Computed effects of single-residue swaps in a nanobody against a DUF3757 domain-containing protein

The target is a DUF3757 domain-containing protein from Rouxiella aceris, and the chain used here may be one domain of it: MNKTTSFILLTVLLSPAVWAASCPSVTSVQKGCDEGDCKKISFEDENGKWAGSQSGLISRDINHFLQATRVKMYGGEGINCTYKTQGDGRVNISFLGKEDKLYSFKLSDKWLDQQDDIAICTATSHTHCSFEPKIAE
The binder is a nanobody of 118 residues, which starts as: QVQLVESGGGLVQPGGSLRLSCVDSRSISINDFMNWYRQAPGKERELVAALDGLGRTYYADSVKGRFTISRDNAKNTVYLQMRDLKPEDTAVYYCNLRSLVEPYDDPWGQGTQVTVSS

Predicted starting complex, target first:
Amino acid sequence: MNKTTSFILLTVLLSPAVWAASCPSVTSVQKGCDEGDCKKISFEDENGKWAGSQSGLISRDINHFLQATRVKMYGGEGINCTYKTQGDGRVNISFLGKEDKLYSFKLSDKWLDQQDDIAICTATSHTHCSFEPKIAE
Amino acid sequence: QVQLVESGGGLVQPGGSLRLSCVDSRSISINDFMNWYRQAPGKERELVAALDGLGRTYYADSVKGRFTISRDNAKNTVYLQMRDLKPEDTAVYYCNLRSLVEPYDDPWGQGTQVTVSS
């Protein structure tokens, strides 16, 4: 019995270091619901801590990602991710990160500047609106 | 519409204490950042302290260990407790709410004067 084990060493072309975060998946957000009615949401992923809440009709059934928003603030920047739930319900969760520090963000070219301190990225996929967190200096 | 009202400023001797208050007309949301800024004559406005959505705090190096930002959700009030005040702390102090959900609504208070002089 001839077993030719061809180890095709797939040479993974190392792209330029692409360290990209994105808004969390619906599943991650849903798992972050509080024990009650999911009015408050918090969780941690590979990029750090996230926290937020629902407005409008409160539902544990989170439907889909709507958009990401970057807001400039004195001393740093913030990222908020918006999801649709039921009826007029919305989830808004904000990136809090891994460190007790302020962040800035390098945004992918999918983001559109609205004003000097606001950028928006609208997509059906939460991964479309990618960004790179950096500790603000 | 958010309205911010600062209070608690005044004249104090070096080494003294003051507590500034900033009353928000609506409930403070987890996605809101409450900030204290100050501006001395002839200087740019500078961040002094901030309180994020998890209740984490941020301080300028010049005030670390002397100033404490805190929140009382029942009163919709953010405080800046200032201790060991120095002449270089003399400024108009402003509170500001920055919302990640409604970022175009960026309210500021009118400011409260703090004067530290012997």

Residues are numbered sequentially along each chain, not by an antibody scheme. The site on the target is mostly strand surface: Lys40 to Ser42, Lys49 to Ser53, Val71 to Tyr74, Gly78 to Asn80, Asn92 to Gly97, Gln114, Gln115 and Ile118. Loop residues Gly75 and Lys98 to Leu102 complete it. Nonpolar side chains such as Val71, Met73, Leu96 and Ile118 therefore lie close to polar and charged ones.

In the starting nanobody, CDR1 places Ile30 on the target's Ala51 and Gly52, Asn31 in a hydrogen bond with Ser94, and Phe33 on Met73. In CDR2, Leu54 and Arg56 meet Leu96, Arg56 also pairs with Asp100, and Tyr58 covers Asp100 to Leu102. CDR3 supplies Arg98, Leu100, Val101, Pro103 and Tyr104, while framework residues Tyr37 and Trp108 rest on Tyr74. All structures and all verdicts on binding below come from computation; none has been measured at the bench.

The first mutant is A50M, in CDR2. Ala50 has no steady contact with the target. The mutant is a better predicted binder than the starting design, and Met50 is carried forward. The new side chain packs against the target's Leu102, although Arg98 gives up its packing on Val71. A longer nonpolar side chain probably gains by covering a nonpolar neighbor that alanine is too short to reach.

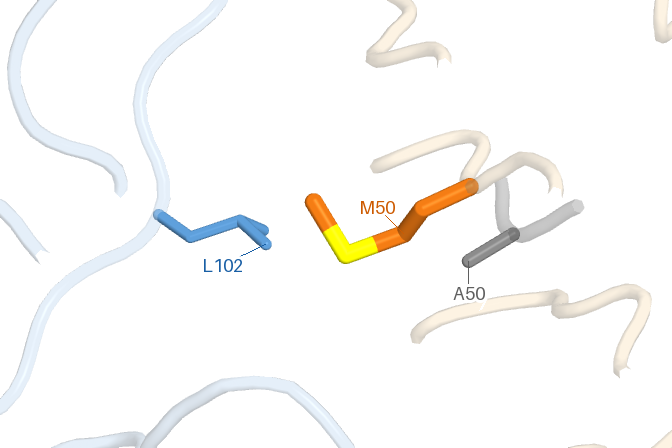
A50M in CDR2, with the target's Leu102; the old side chain is gray, the new one orange and the target blue. The close-ups each come from a single predicted structure, whose polar contacts are dashed; a bond that most other predictions lack is treated as absent in the text.

The next swap is F33W, in CDR1. In the current lead, Phe33 packs on the target's Leu96. With tryptophan there, the nanobody is a poorer predicted binder, so Phe33 stays. Trp33 lies against Met73 and Leu102 instead, Arg98 regains Val71, and Trp108 loses Tyr74. The larger ring system may simply fit this spot less well, since it is not short of contacts.

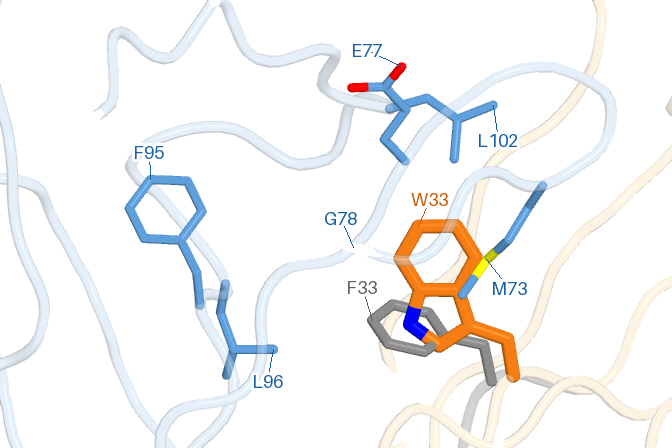
F33W in CDR1, with the target's Met73, Leu96 and Leu102 among the residues drawn.

L100T changes the middle of CDR3, where Leu100 packs on the target's Val71, Gly78 and Asn80. This mutant is a far poorer predicted binder, and Leu100 is kept. The prediction no longer settles on a trustworthy placement for the nanobody, so no new contacts can be read. Threonine is smaller and more polar than leucine, which likely weakens the packing here.

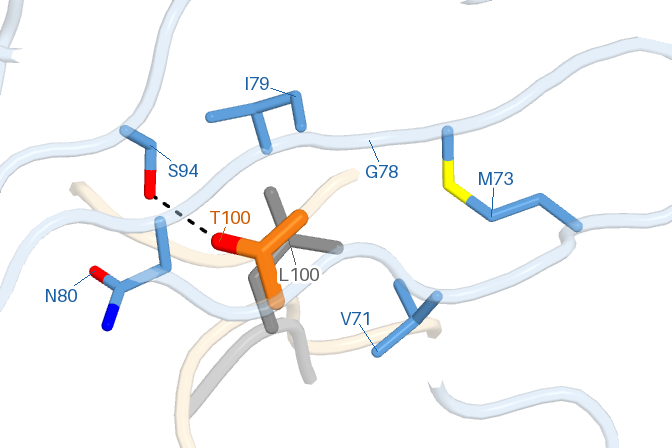
L100T in CDR3, with the target's Val71, Gly78 and Asn80 among the residues drawn.

N31L returns to CDR1. The side chain of Asn31 hydrogen-bonds to the target's Ser94 and to the backbone of Asn92. Replacing it with leucine gives a far poorer predicted binder, and the current lead is unchanged. Again the modelled complex is too uncertain to interpret contact by contact. A leucine side chain cannot form hydrogen bonds, which is a plausible cause of the drop.

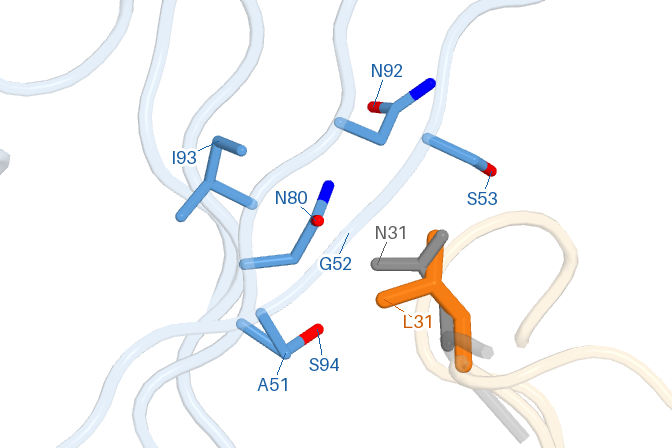
N31L in CDR1, with the target's Asn92 and Ser94 among the residues drawn.

I30Q alters the neighboring position, where Ile30 packs on the target's Ala51 and Gly52. The mutant is a better predicted binder, and Gln30 joins Met50 in the current lead. Gln30 keeps both contacts, adds packing on Lys40, and hydrogen-bonds to the backbone of Ile41 and Gly52. Asn31 also gains a hydrogen bond to Asn80, and the backbone of Tyr59 gains one to Asp100. A polar side chain seems to suit this spot because it can satisfy exposed backbone groups while still packing.

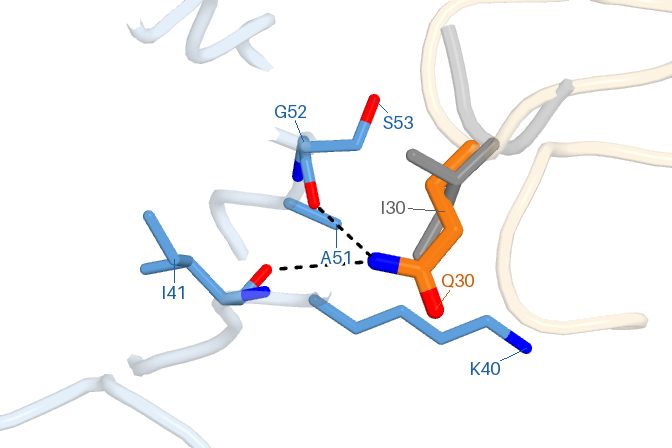
I30Q in CDR1, with the target's Lys40, Ile41, Ala51 and Gly52 among the residues drawn.

F33L tests a smaller side chain where Phe33 packs on the target's Leu96. It makes a poorer predicted binder, and Phe33 remains. Leu33 packs on Met73 rather than Leu96. Leu100 gains Ser94 and Val101 gains Asn80, but Asn31 loses its bond to Asn80, Arg98 its bond to the backbone of Lys72, and Leu100 its packing on Val71. The loss of aromatic surface is a likely contributor.

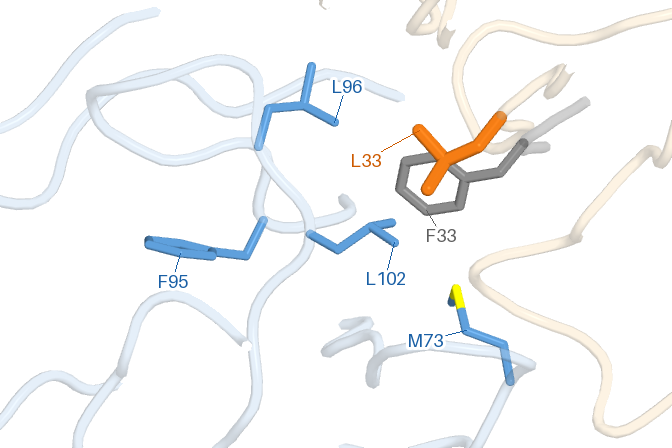
F33L in CDR1, with the target's Met73 and Leu96 among the residues drawn.

R98M moves to the start of CDR3. Arg98 hydrogen-bonds to the backbone of the target's Lys72, packs on Met73 and forms a salt bridge with Asp117. The swap yields a far poorer predicted binder, and Arg98 stays. Met98 retains only the packing on Met73. Asn31 loses Asn80, Arg56 loses Glu99, and the backbone of Tyr59 loses Asp100. Methionine has neither the charge nor the hydrogen-bonding groups of arginine, which probably matters more than the packing it preserves.

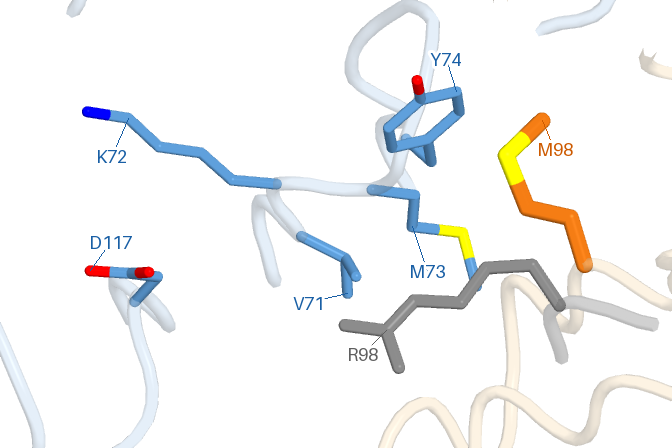
R98M in CDR3, with the target's Lys72, Met73 and Asp117 among the residues drawn.

D106N lies near the end of CDR3, where Asp106 has no steady contact with the target. The mutant is a better predicted binder, and Asn106 is carried forward with Met50 and Gln30. Asn106 does not touch the target either. Elsewhere, Arg45 gains packing on Tyr74 and Tyr104 gains Ile118, while the backbone of Tyr59 loses its bond to Asp100. The swap removes a negative charge, but the contacts do not show why that should help.

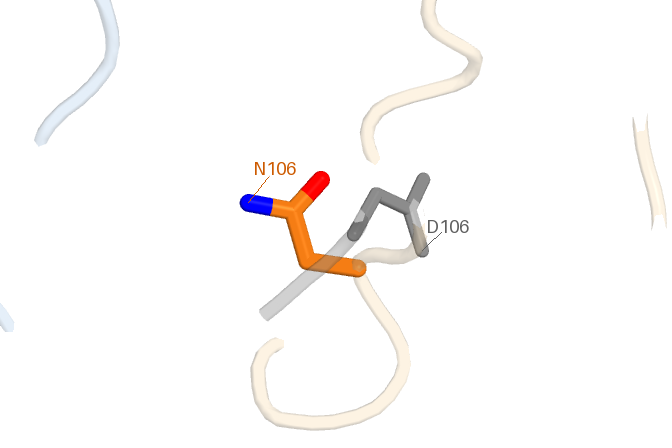
D106N in CDR3, with no target residue close enough to be drawn.

F33L is now tried again, on the updated lead, in which Phe33 packs on both Met73 and Leu96 of the target. Here it is a far poorer predicted binder, so phenylalanine is retained. Leu33 keeps Met73 but not Leu96. Gln30 loses its packing on Ala51 and its bond to the backbone of Gly52, and Asn31 loses Asn80. As before, the smaller, non-aromatic side chain appears to cover too little.

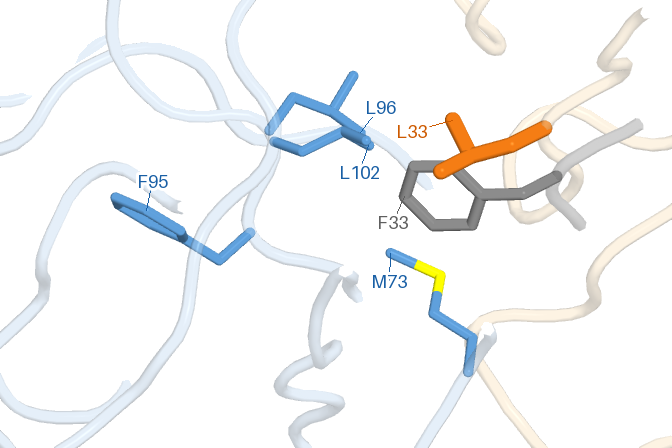
F33L in CDR1 on the updated lead, with the target's Met73 and Leu96 among the residues drawn.

Y58K is a CDR2 swap. Tyr58 packs on the target's Asp100, Lys101 and Leu102. The lysine mutant is a far poorer predicted binder, and Tyr58 stays. The whole nanobody shifts on the target: Lys58 packs on Gly75 and Leu102 and forms a salt bridge with Glu137. Leu47 gains Tyr74, Arg56 gains the backbone of Lys101, and Arg98 gains Val71, but Gln30 loses Lys40, Ala51 and the backbone of Ile41. The new salt bridge evidently does not make up for the lost aromatic packing and the changed placement.

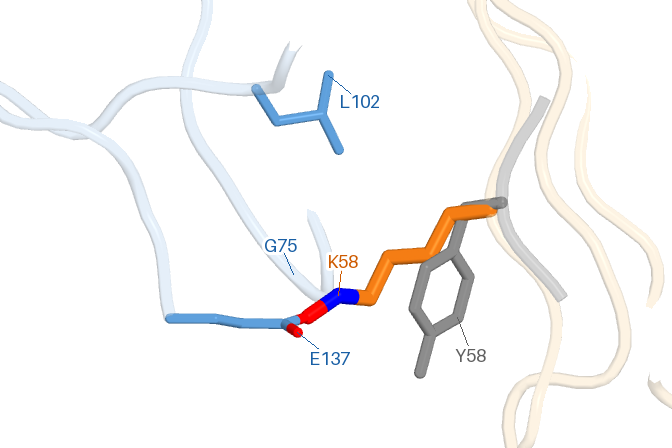
Y58K in CDR2, the old binder laid onto the new pose, with the target's Gly75, Leu102 and Glu137.

Q30W revisits CDR1, where Gln30 packs on the target's Lys40, Ala51 and Gly52 and hydrogen-bonds to the backbone of Ile41 and Gly52. The outcome is a far poorer predicted binder, and Gln30 is kept. Trp30 holds only Lys40. Phe33 loses Leu96, Arg45 loses Tyr74, and Leu47 loses Gly75. Tryptophan is probably too bulky to sit here as glutamine does, and both hydrogen bonds go with the swap.

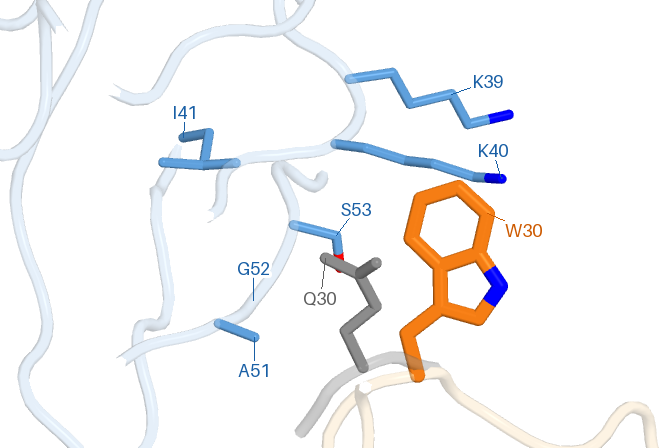
Q30W in CDR1, with the target's Lys40, Ile41, Ala51 and Gly52 among the residues drawn.

P103L replaces a CDR3 proline that packs on the target's Val71 and Ile118. This is a poorer predicted binder, and Pro103 remains. Leu103 packs on the same two residues, so the local contacts do not account for the result. Arg45 loses Tyr74, and Tyr58 loses Asp100 and Lys101. One possibility is that leucine leaves the loop more flexible than proline does.

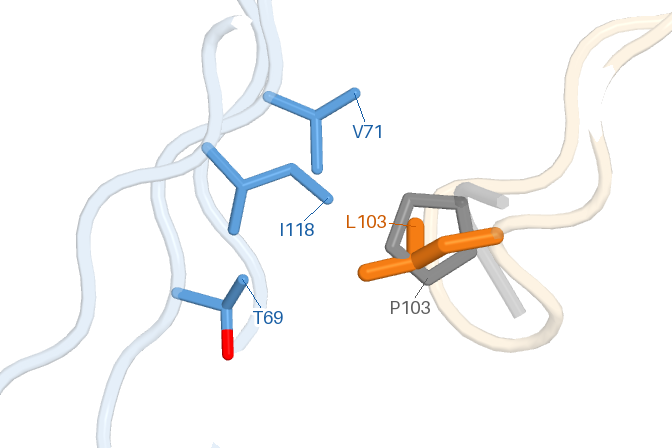
P103L in CDR3, with the target's Val71 and Ile118 among the residues drawn.

L100Y puts an aromatic ring where Leu100 packs on the target's Val71 and Gly78. The mutant is a far poorer predicted binder, and leucine stays. Tyr100 packs on Met73, Gly78 and Ser94, no longer on Val71. Asn31 gains the backbone of Ser53 and Arg56 gains Leu96, while Asn31 loses Asn80, Leu47 loses Gly75, and Asp52 loses Leu96. The larger, more polar side chain likely disturbs a fit that suits leucine.

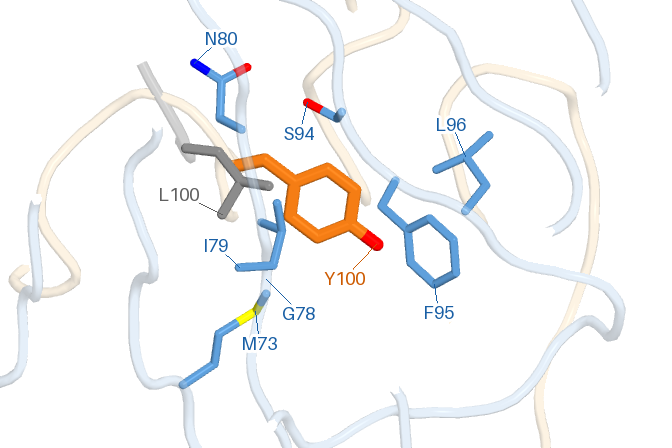
L100Y in CDR3, with the target's Met73, Gly78 and Ser94 among the residues drawn.

Y58R tests another positive charge where Tyr58 packs on the target's Asp100, Lys101 and Leu102. It too is a far poorer predicted binder, and Tyr58 is kept. Arg58 packs only on Leu102, and no salt bridge to Asp100 appears. Gln30 loses Lys40 and the backbone of Ile41, and Asn31 loses Ser53. The missing aromatic ring is the likeliest common factor with lysine at this position.

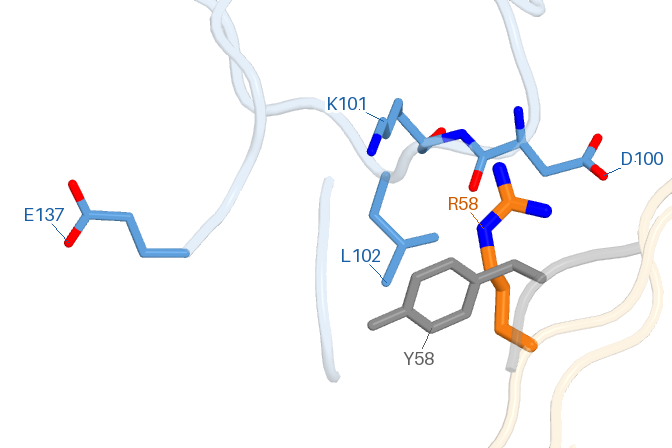
Y58R in CDR2, with the target's Asp100, Lys101 and Leu102 among the residues drawn.

R98W takes CDR3 in an aromatic direction. Arg98 hydrogen-bonds to the backbone of the target's Lys72 and packs on Met73. The mutant is a far poorer predicted binder, and Arg98 remains. The nanobody's placement shifts, and Trp98 keeps only Met73. Asn31 loses Asn80, Phe33 loses Met73, and Leu47 loses Gly75. As with methionine, packing on Met73 seems unable to replace arginine's polar, charged group.

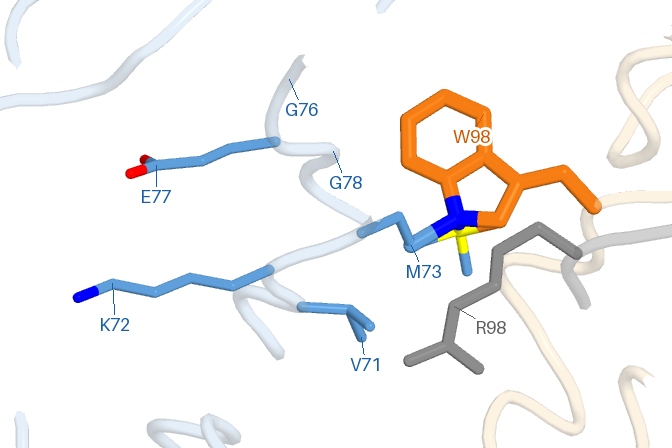
R98W in CDR3, with the target's Lys72 and Met73 among the residues drawn.

R56K is a charge-preserving swap in CDR2. Arg56 packs on the target's Lys49 and Glu99 and hydrogen-bonds to the backbone of Leu96 and Gly97. Even so, the mutant is a far poorer predicted binder, and arginine stays. Lys56 keeps Leu96 and Glu99 but loses Lys49 and Gly97. Leu47 loses Gly75, and Lys64 loses its salt bridge with Asp100. Lysine has fewer hydrogen-bonding groups than arginine, so positive charge alone is probably not enough.

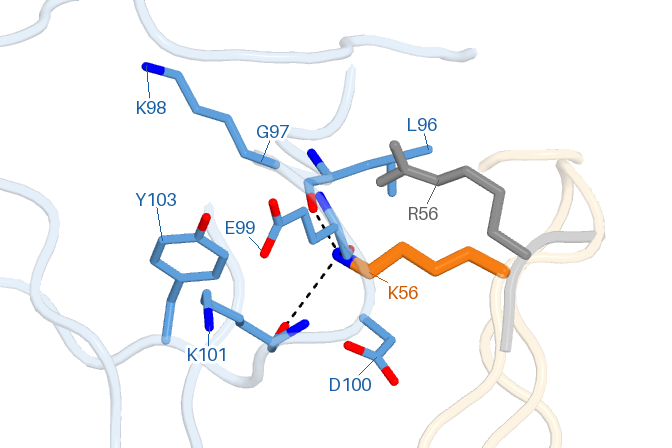
R56K in CDR2, with the target's Leu96, Gly97 and Glu99 among the residues drawn.

M50W enlarges the CDR2 residue that packs on the target's Leu102. The result is a poorer predicted binder, and Met50 is retained. Trp50 packs on Leu102 and also on Met73, but Phe33 loses Met73, Tyr37 loses its bond to the backbone of Tyr74, and Tyr58 loses Asp100. The bulk of tryptophan may crowd its neighbors here.

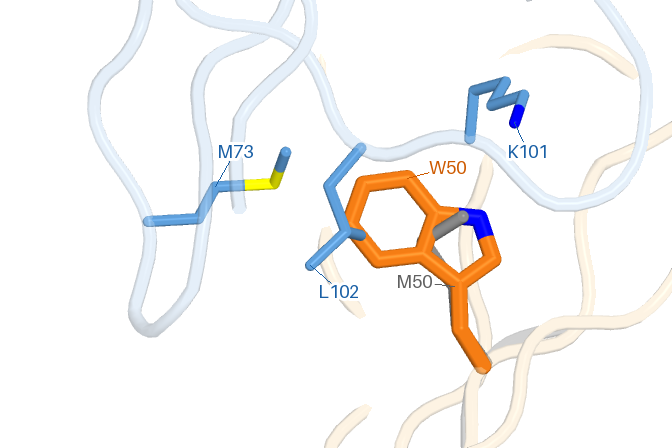
M50W in CDR2, with the target's Met73 and Leu102 among the residues drawn.

The overall best design carries I30Q, A50M and D106N, and is a far better predicted binder than the starting nanobody: QVQLVESGGGLVQPGGSLRLSCVDSRSISQNDFMNWYRQAPGKERELVAMLDGLGRTYYADSVKGRFTISRDNAKNTVYLQMRDLKPEDTAVYYCNLRSLVEPYDNPWGQGTQVTVSS

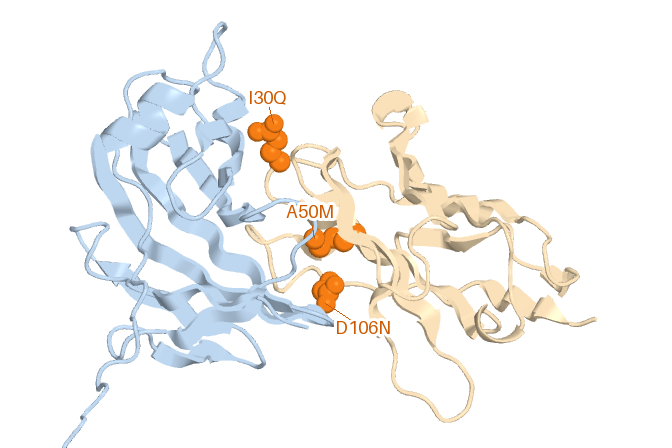
The whole final complex, target pale blue and binder pale orange, with the side chains that differ from the start as orange spheres.

Taken together, the predictions favor a binder that combines close nonpolar packing with well-placed polar groups. On the nonpolar side, position 100 wants leucine against the target's Val71 and Gly78; threonine and tyrosine both fare far worse. Position 33 wants phenylalanine near Met73 and Leu96, with leucine and tryptophan both poorer. Position 50 favors methionine on Leu102, ahead of alanine and tryptophan. Proline is preferred to leucine at 103, though the contacts there do not say why.

On the polar side, position 30 favors glutamine, which packs and also bonds to the backbone of Ile41 and Gly52; isoleucine is poorer and tryptophan far poorer. Asparagine at 31 should keep its hydrogen bonds, at least in preference to leucine. Arginine is favored at 98, near Lys72 and Met73, and at 56, near Leu96 to Glu99, where even lysine falls well short. Position 58 wants tyrosine over Asp100 to Leu102, not a positive charge. Asparagine beats aspartate at 106 for reasons that remain unclear.

What to avoid is extra bulk at positions that already fit, and trading a hydrogen-bonding side chain for a purely nonpolar one where it meets the target's backbone. A new contact, even a salt bridge, is no guarantee of a better predicted binder if the rest of the interface has to move.